The target is a DUF6916 domain-containing protein from an unclassified Sphingomonas: MTVKFELTTFAPHVGTVFEATAHGYDEVLTLVEARPSRRAIEGADGQPFSLLLQGRRTDLYFNSGLVTLHHAVLGTMELAISPLGPRPDGTFEYQIVFN

The starting binder is a 120-residue nanobody: QVQLQESGGGLVQPGGSLRLSCAASGSNVRILRTGWYRQAPGKQREQVATIDSDGVTNYADSVKGRFTISRDNAKNTVYLQMNSLKPEDTAVYYCNAAYPVNPMIPLVSWGQGTQVTVSS

This is the structural model for those sequences.
């Protein structure tokens, strides 16, 4: 049985944190937004959407690639993350896109 | 490991100018992005200006038109030219630099800071 992620999977959890790990490093990512994608792909299964997340570290960031995420309610998942650049306080923003 | 040293801070009158320098040393790696940040006592640190490896710059609204970030790759040094200084620019100024020692997890080094004081 394959669990499919939908916008409604994440939307109730805006404001909560995911513990992220990759390549022996960790980060705490706050889910700050879950929204439908502006450019929906015609013919794709379900509604495309994206997640916006904010990290806490100022001494490194995760480049594009797979990250293991742990959430208190949603459990463990492996998702592709992309950095969007530094915020004014020196922490980093990230995006996860679901097609 | 990249090490960063800020210099060029000091005491100036309102309307004056300073040029801050951020010298990078310790490693022969490509710098992906350098930024200047500032923190006044009791306030949160804020981004002032950034410059990436393509030379694209960004500025906080509060400093646009007064501050200019630039880079000398031969010297591994980034500059912040600060003109028309105001008392509200008083802060400790820090630089940082992102670099890809691990291509999947770029590191970010921070300098120790240089004080800028604009007295009325």
């Amino acid at each position: 049985m394959t669990v499919k992620f939908e916008l409604t999977t994440f939307a109730p959890h805006v404001g909560t944190v995911f513990e992220a790990t990759a390549h022996g490093y960790d980060e705490v990512l706050t889910l700050v937004e879950a929204r439908p994608s502006r450019r929906a792909i015609e013919g794709a299964d379900g509604q495309p959407f994206s997640l916006l997340l904010q990290g806490r570290r100022t001494d490194l960031y995760f480049n594009s690639g797979l990250v293991t995420l742990h959430h208190a309610v949603l459990g463990t998942m492996e998702l592709a993350i992309s950095p969007l650049g530094p915020r004014p306080d020196g922490t980093f923003e990230y995006q996860i896109v679901f097609n | 490991q990249v090490q960063l040293q800020e210099s060029g801070g000091g005491l100036v009158q309102p309307g004056g100018s300073l040029r801050l320098s951020c010298a990078a040393s310790g490693s022969n790696v490509r710098i992906l992005r350098t930024g200047w940040y500032r923190q006044a006592p009791g306030k949160q640190r804020e981004q002032v200006a950034t410059i990436d490896s393509d030379g694209v710059t960004n500025y906080a609204d509060s400093v646009k038109g007064r501050f200019t970030i630039s880079r000398d790759n031969a010297k591994n040094t980034v500059y912040l030219q600060m003109n028309s200084l105001k008392p509200e620019d008083t802060a400790v100024y820090y630089c940082n630099a992102a670099y890809p020692v691990n291509p999947m997890i770029p590191l970010v080094s921070w300098g120790q800071g240089t004080q800028v004081t604009v007295s009325s």

All structures and binding outcomes here are computed, not measured. Numbering runs sequentially along each chain rather than following an antibody scheme.

The site centres on target residues T58 to N63, a short strand and its adjoining loops, flanked by A22, H23 and Y25 and by the stretch from P86 to F92. The binder's CDR3 runs along this strand, with M104, P106 and V108 making backbone-to-backbone hydrogen bonds to target N63, Y61 and D59, respectively. Binder R33 in CDR1 rests on target P86, while framework residues Y37, R45, Q47 and W110 cover target T58 and P88 to G90.

The first variant combines L32W in CDR1 with M104T in CDR3, and if tested it should come out far behind the starting baseline. Binder L32 only grazes target Y61, whereas M104 lies against target H23 and pairs with the N63 backbone. The variant has no reliable modelled pose, and the effects of its edits cannot be separated.

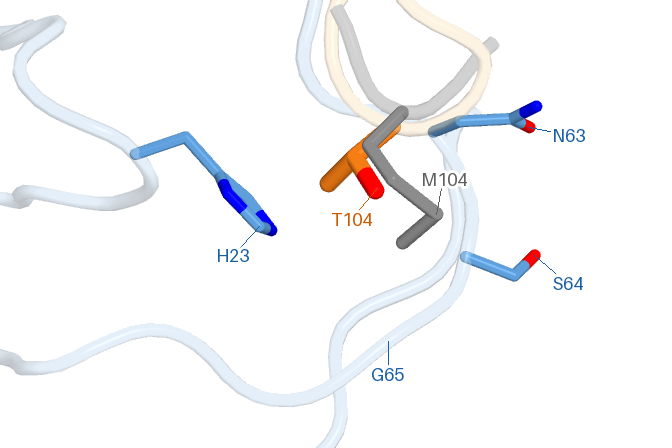
M104T, with the old side chain in gray, the new one in orange, and target H23, N63, S64 and G65 in blue. Dashes in these pictures mark polar contacts in a single prediction; the text follows the consensus of the predictions, so the two can differ.

Once V108L is in CDR3, predicted affinity is much lower. The valine fits against target T58, D59 and F92, and with leucine no convincing complex emerges. Both are hydrophobic, so shape is the likely problem: leucine reaches farther and lacks the beta branching that favors an extended backbone.

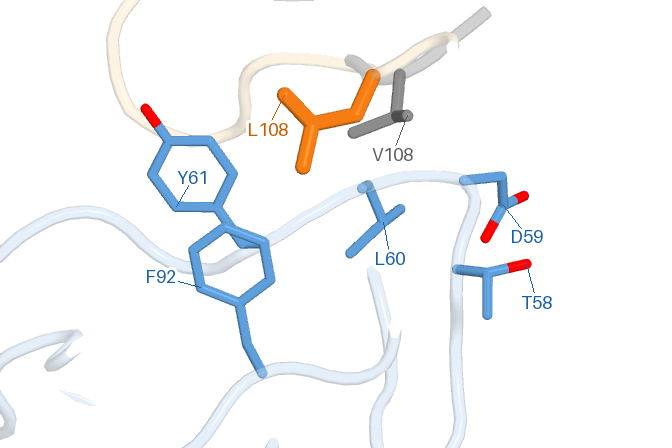
V108L beside target T58, D59, L60, Y61 and F92.

I105F, also in CDR3, is predicted to be strongly affinity-reducing. The isoleucine nestles among target H23, Y25, L60 and F62, but the phenylalanine variant cannot be placed with confidence. This largely aromatic patch may lack the room for another rigid ring.

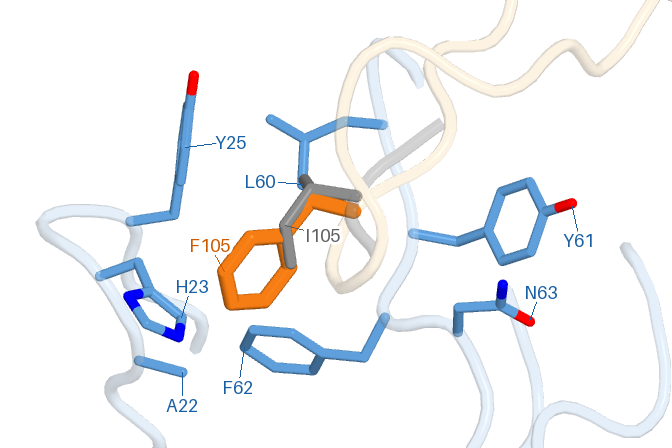
I105F among target H23, Y25, L60 and F62.

If I105G is tested, it should fall far behind the baseline. Glycine removes the side chain that meets target Y25, F62 and their neighbors, and no dependable pose remains. Lost hydrophobic burial and a more flexible loop are both plausible causes.

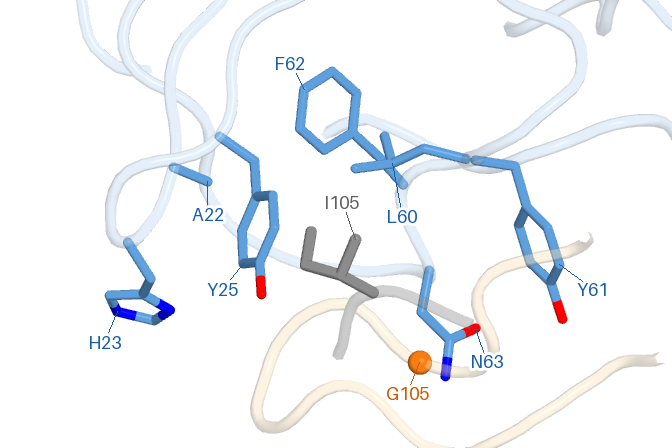
I105G with target H23, Y25, L60 and F62.

With M104F in the sequence, predicted affinity is higher. Like methionine, the phenylalanine lies against target H23 and keeps the backbone hydrogen bond to N63. The contact partners are unchanged, so the explanation is an inference: a flat, less flexible side chain may fit the histidine ring better. M104F is carried forward into the baseline.

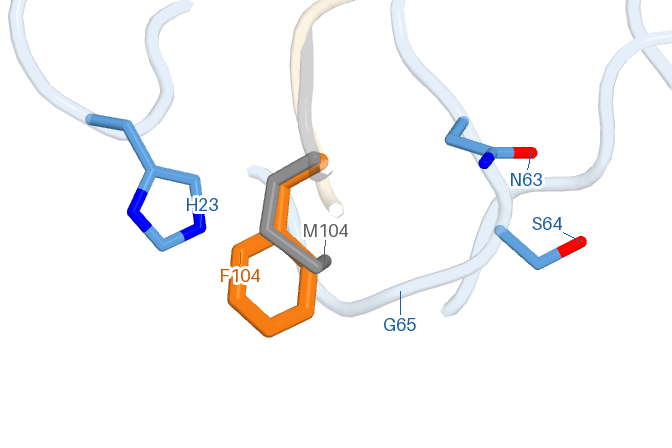
M104F beside target H23, N63, S64 and G65.

The pair F104K and I105W is computed to be strongly affinity-reducing. It puts a charge where a ring meets target H23, and a very large side chain where isoleucine meets target Y25 and F62. No reliable pose results. Crowding by tryptophan would agree with I105F, though the lysine may also contribute.

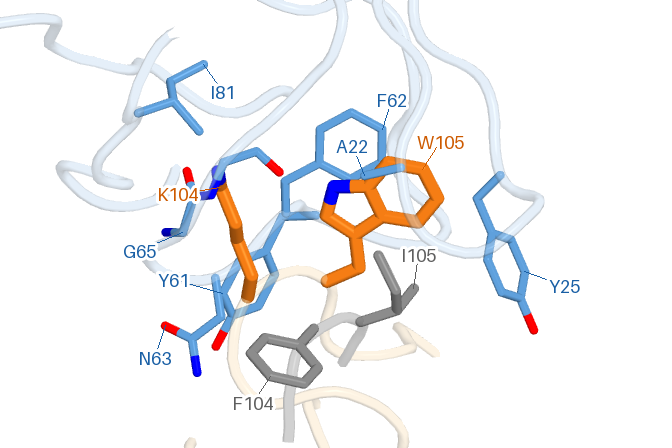
I105W and F104K laid onto the earlier design's pose, near target A22, Y25, F62 and N63.

A variant with R33Y in CDR1 and L107D in CDR3 should test behind the baseline. The tyrosine keeps arginine's contact with target P86 and adds Y61 and G85, while binder V108 picks up target L60. However, the leucine's packing against target L60 gives way to an aspartate that only brushes D59 and L60. Trading a hydrophobic contact for a negative charge near target D59 may outweigh the gains, but neither edit is tried alone.

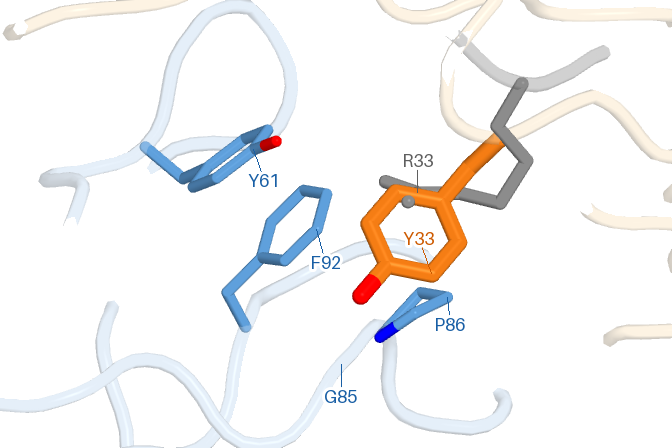
R33Y beside target Y61, G85, P86 and F92.

Once A98T and V108L are both in CDR3, expected affinity is much lower. Binder A98 has only a glancing contact with target Y61, and V108 sits against target T58, D59 and F92. The variant finds no trustworthy placement. V108L alone does the same to the starting design, so little can be learned about the threonine.

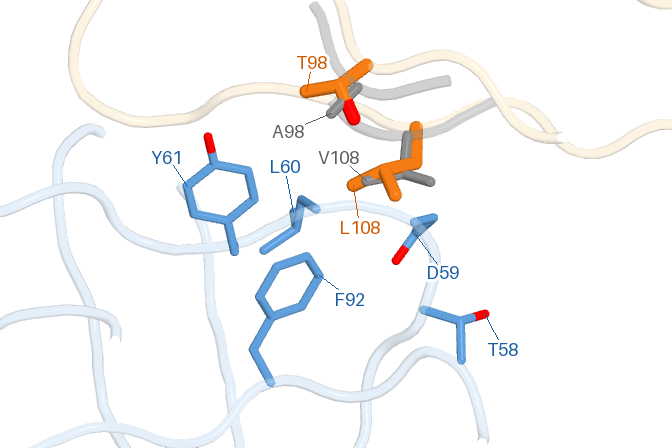
V108L and A98T near target T58, D59, Y61 and F92.

The CDR3 edit P103E is predicted to reduce affinity. The backbone hydrogen bond to target N63 survives, but binder I105 loses its contact with target H23. Proline restricts backbone rotation, so it may help by holding the loop in a shape that seats nearby residues.

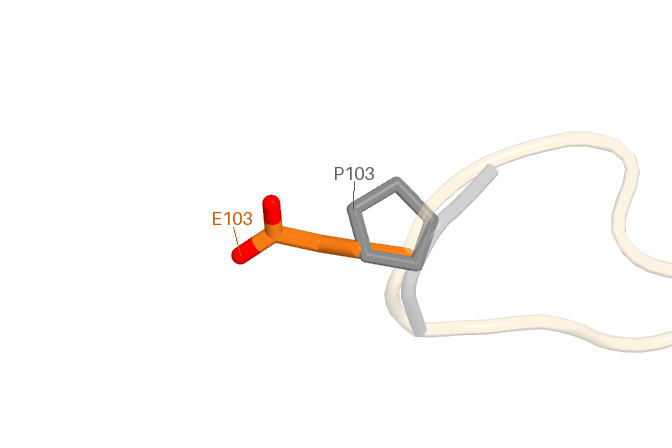
P103E, with no target residue close enough to be drawn.

If V101M is tested, it should come out about level with the baseline. This CDR3 valine just grazes target Y25, and methionine makes no persistent contact, which suggests that the position contributes little to the interface. The baseline keeps valine.

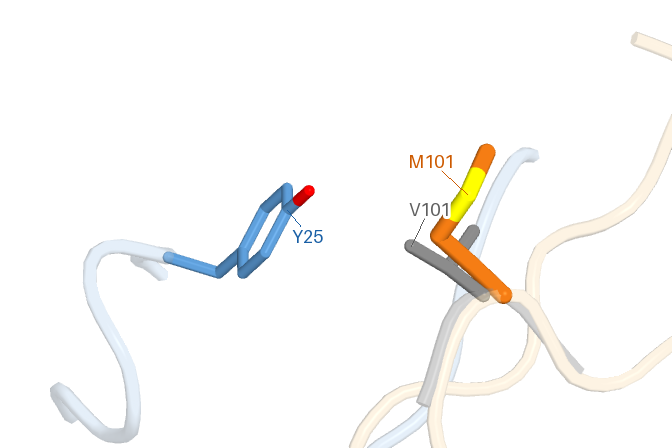
V101M near target Y25.

With R33K and V101A together, modelled affinity is lower. Lysine only skims target P86, where arginine packs, and alanine gives up valine's faint contact with target Y25. Given the tolerance for V101M, losing arginine's broad, flat guanidinium group is the likelier cause, although this variant does not isolate it.

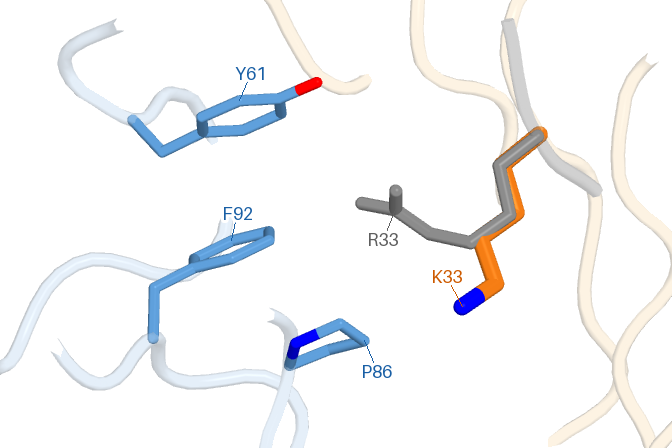
R33K beside target Y61, P86 and F92.

L107Y is computed to be affinity-reducing. Tyrosine retains leucine's contact with target L60 and adds both packing and a hydrogen bond to target Y25. These contacts do not explain the result, and they show that a richer-looking interface need not be predicted to bind better.

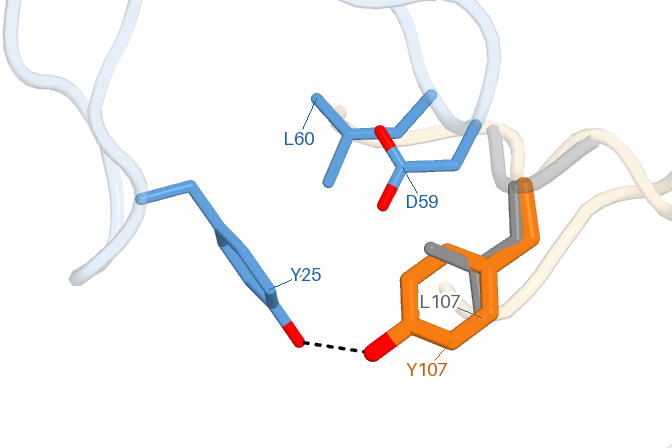
L107Y beside target Y25, D59 and L60.

Tested together, L32M and F104V should land far behind the baseline. Binder L32 is marginal to target Y61, while F104 rests on target H23, and the variant has no credible pose. Valine, like threonine earlier, may be too short to cover the histidine. Both variants also change binder position 32, however, so that residue could matter too.

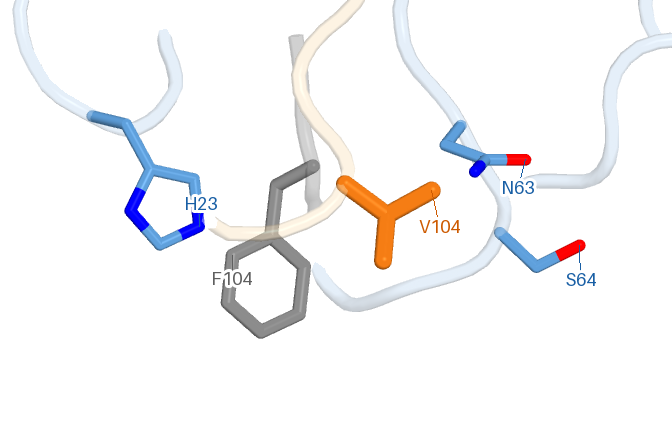
F104V laid onto the earlier design's pose, with target H23, N63 and S64.

Once A98K and L107E are in the sequence, predicted affinity drops sharply. A long cation replaces a small residue near target Y61, and an anion replaces the leucine on target L60. The binder can no longer be placed reliably. Crowding by the lysine or repulsion between the glutamate and target D59 could be responsible.

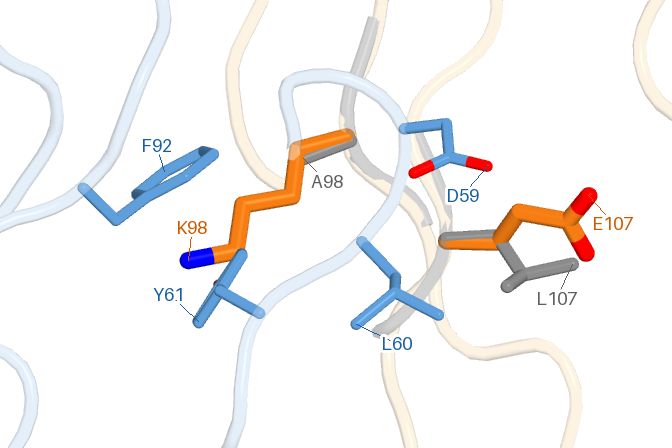
A98K and L107E laid onto the earlier design's pose, with target D59, L60, Y61 and F92.

F104L with V108K is expected to be strongly affinity-reducing. The ring on target H23 and the valine against target T58, D59 and F92 both go, leaving no well-defined complex. Lysine might seem a partner for target D59, but the baseline's hydrogen bond there is between backbones, and V108L already suggests limited room. The share due to F104L is unknown.

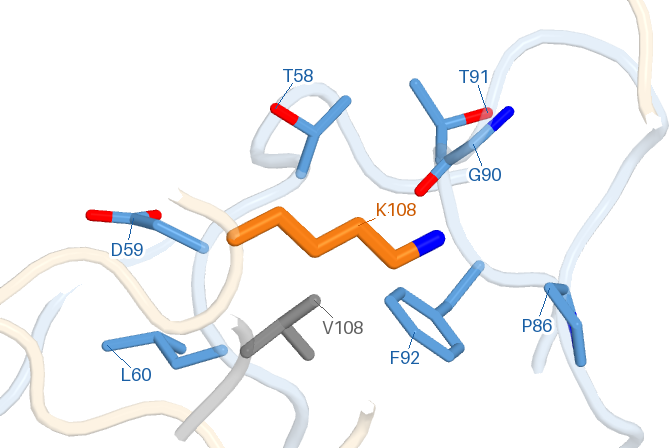
V108K laid onto the earlier design's pose, near target T58, D59, G90 and F92.

If F104Y and P106N are tested together, they should come out far ahead of the baseline. Tyrosine keeps the packing on target H23 and the backbone bond to N63. Asparagine, like proline, lies against target Y61 and bonds to its backbone. Nearby, binder V108 gains target Y61, while binder I105 loses target H23 and L60. Replacing proline frees a backbone NH and may let CDR3 settle better along the target strand, but the contacts do not clearly account for so large a gain, and neither edit can take the credit alone. Both enter the baseline.

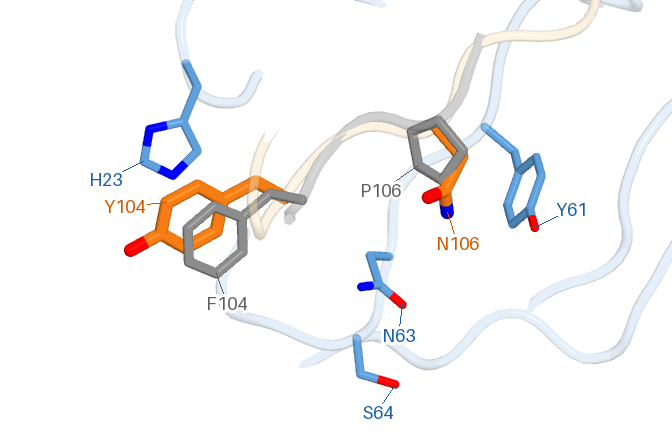
F104Y and P106N beside target H23, Y61, N63 and S64.

With V101A and L107V in place, predicted affinity is about unchanged. Alanine drops the faint contact with target Y25, and valine at 107 only brushes target D59 and L60, where leucine packs against L60. In possible compensation, binder N102 gains a hydrogen bond to target Y25 and binder I105 regains target L60. Neither edit is carried forward.

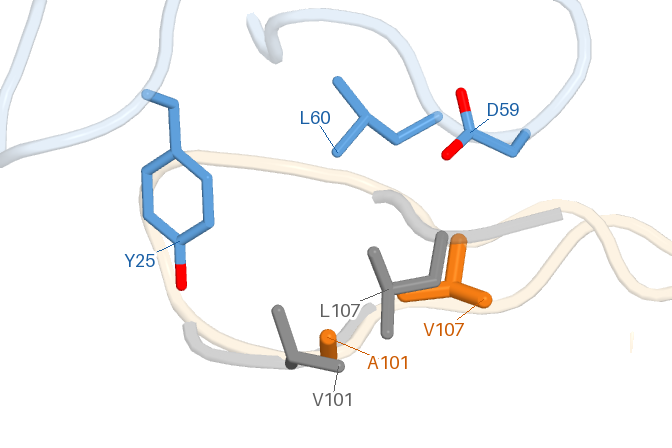
L107V and V101A near target Y25, D59 and L60.

The best design overall carries M104Y and P106N relative to the start, has a confidently modelled interface, and is predicted to bind far better: QVQLQESGGGLVQPGGSLRLSCAASGSNVRILRTGWYRQAPGKQREQVATIDSDGVTNYADSVKGRFTISRDNAKNTVYLQMNSLKPEDTAVYYCNAAYPVNPYINLVSWGQGTQVTVSS

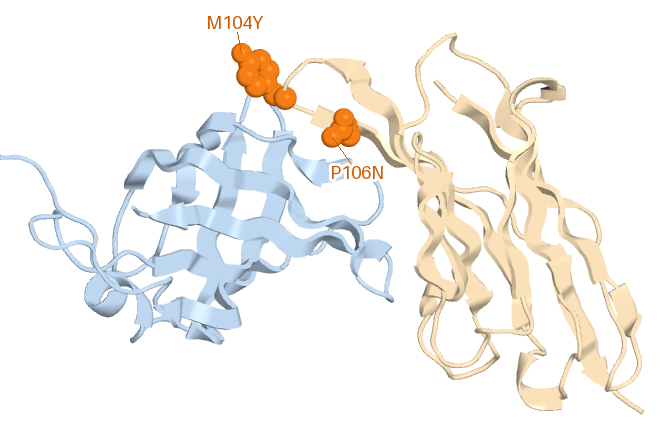
The final complex, with the target in pale blue, the binder in pale orange, and the M104Y and P106N side chains as orange spheres.

Against this target, the predictions favor a CDR3 whose backbone at positions 104, 106 and 108 pairs with target N63, Y61 and D59. They prefer an aromatic ring at 104 against target H23, with the best result from tyrosine accompanied by asparagine at 106. They also favor isoleucine at 105 against target Y25 and F62, valine at 108 against target F92, proline at 103, and a modest aliphatic side chain at 107 near target L60. Around this core, binder R33 rests on target P86, and the unedited framework residues Y37, Q47 and W110 meet target G90, P88 and T58, respectively. Binder position 101 appears tolerant.

The clearest things to avoid in the binder are phenylalanine or glycine at 105, a longer side chain at 108, glutamate at 103 and tyrosine at 107. Acids at 107, non-aromatic replacements at 104 and changes at 32, 33 or 98 also fare poorly in the predictions, but only ever appear alongside another edit, so those cautions are less certain.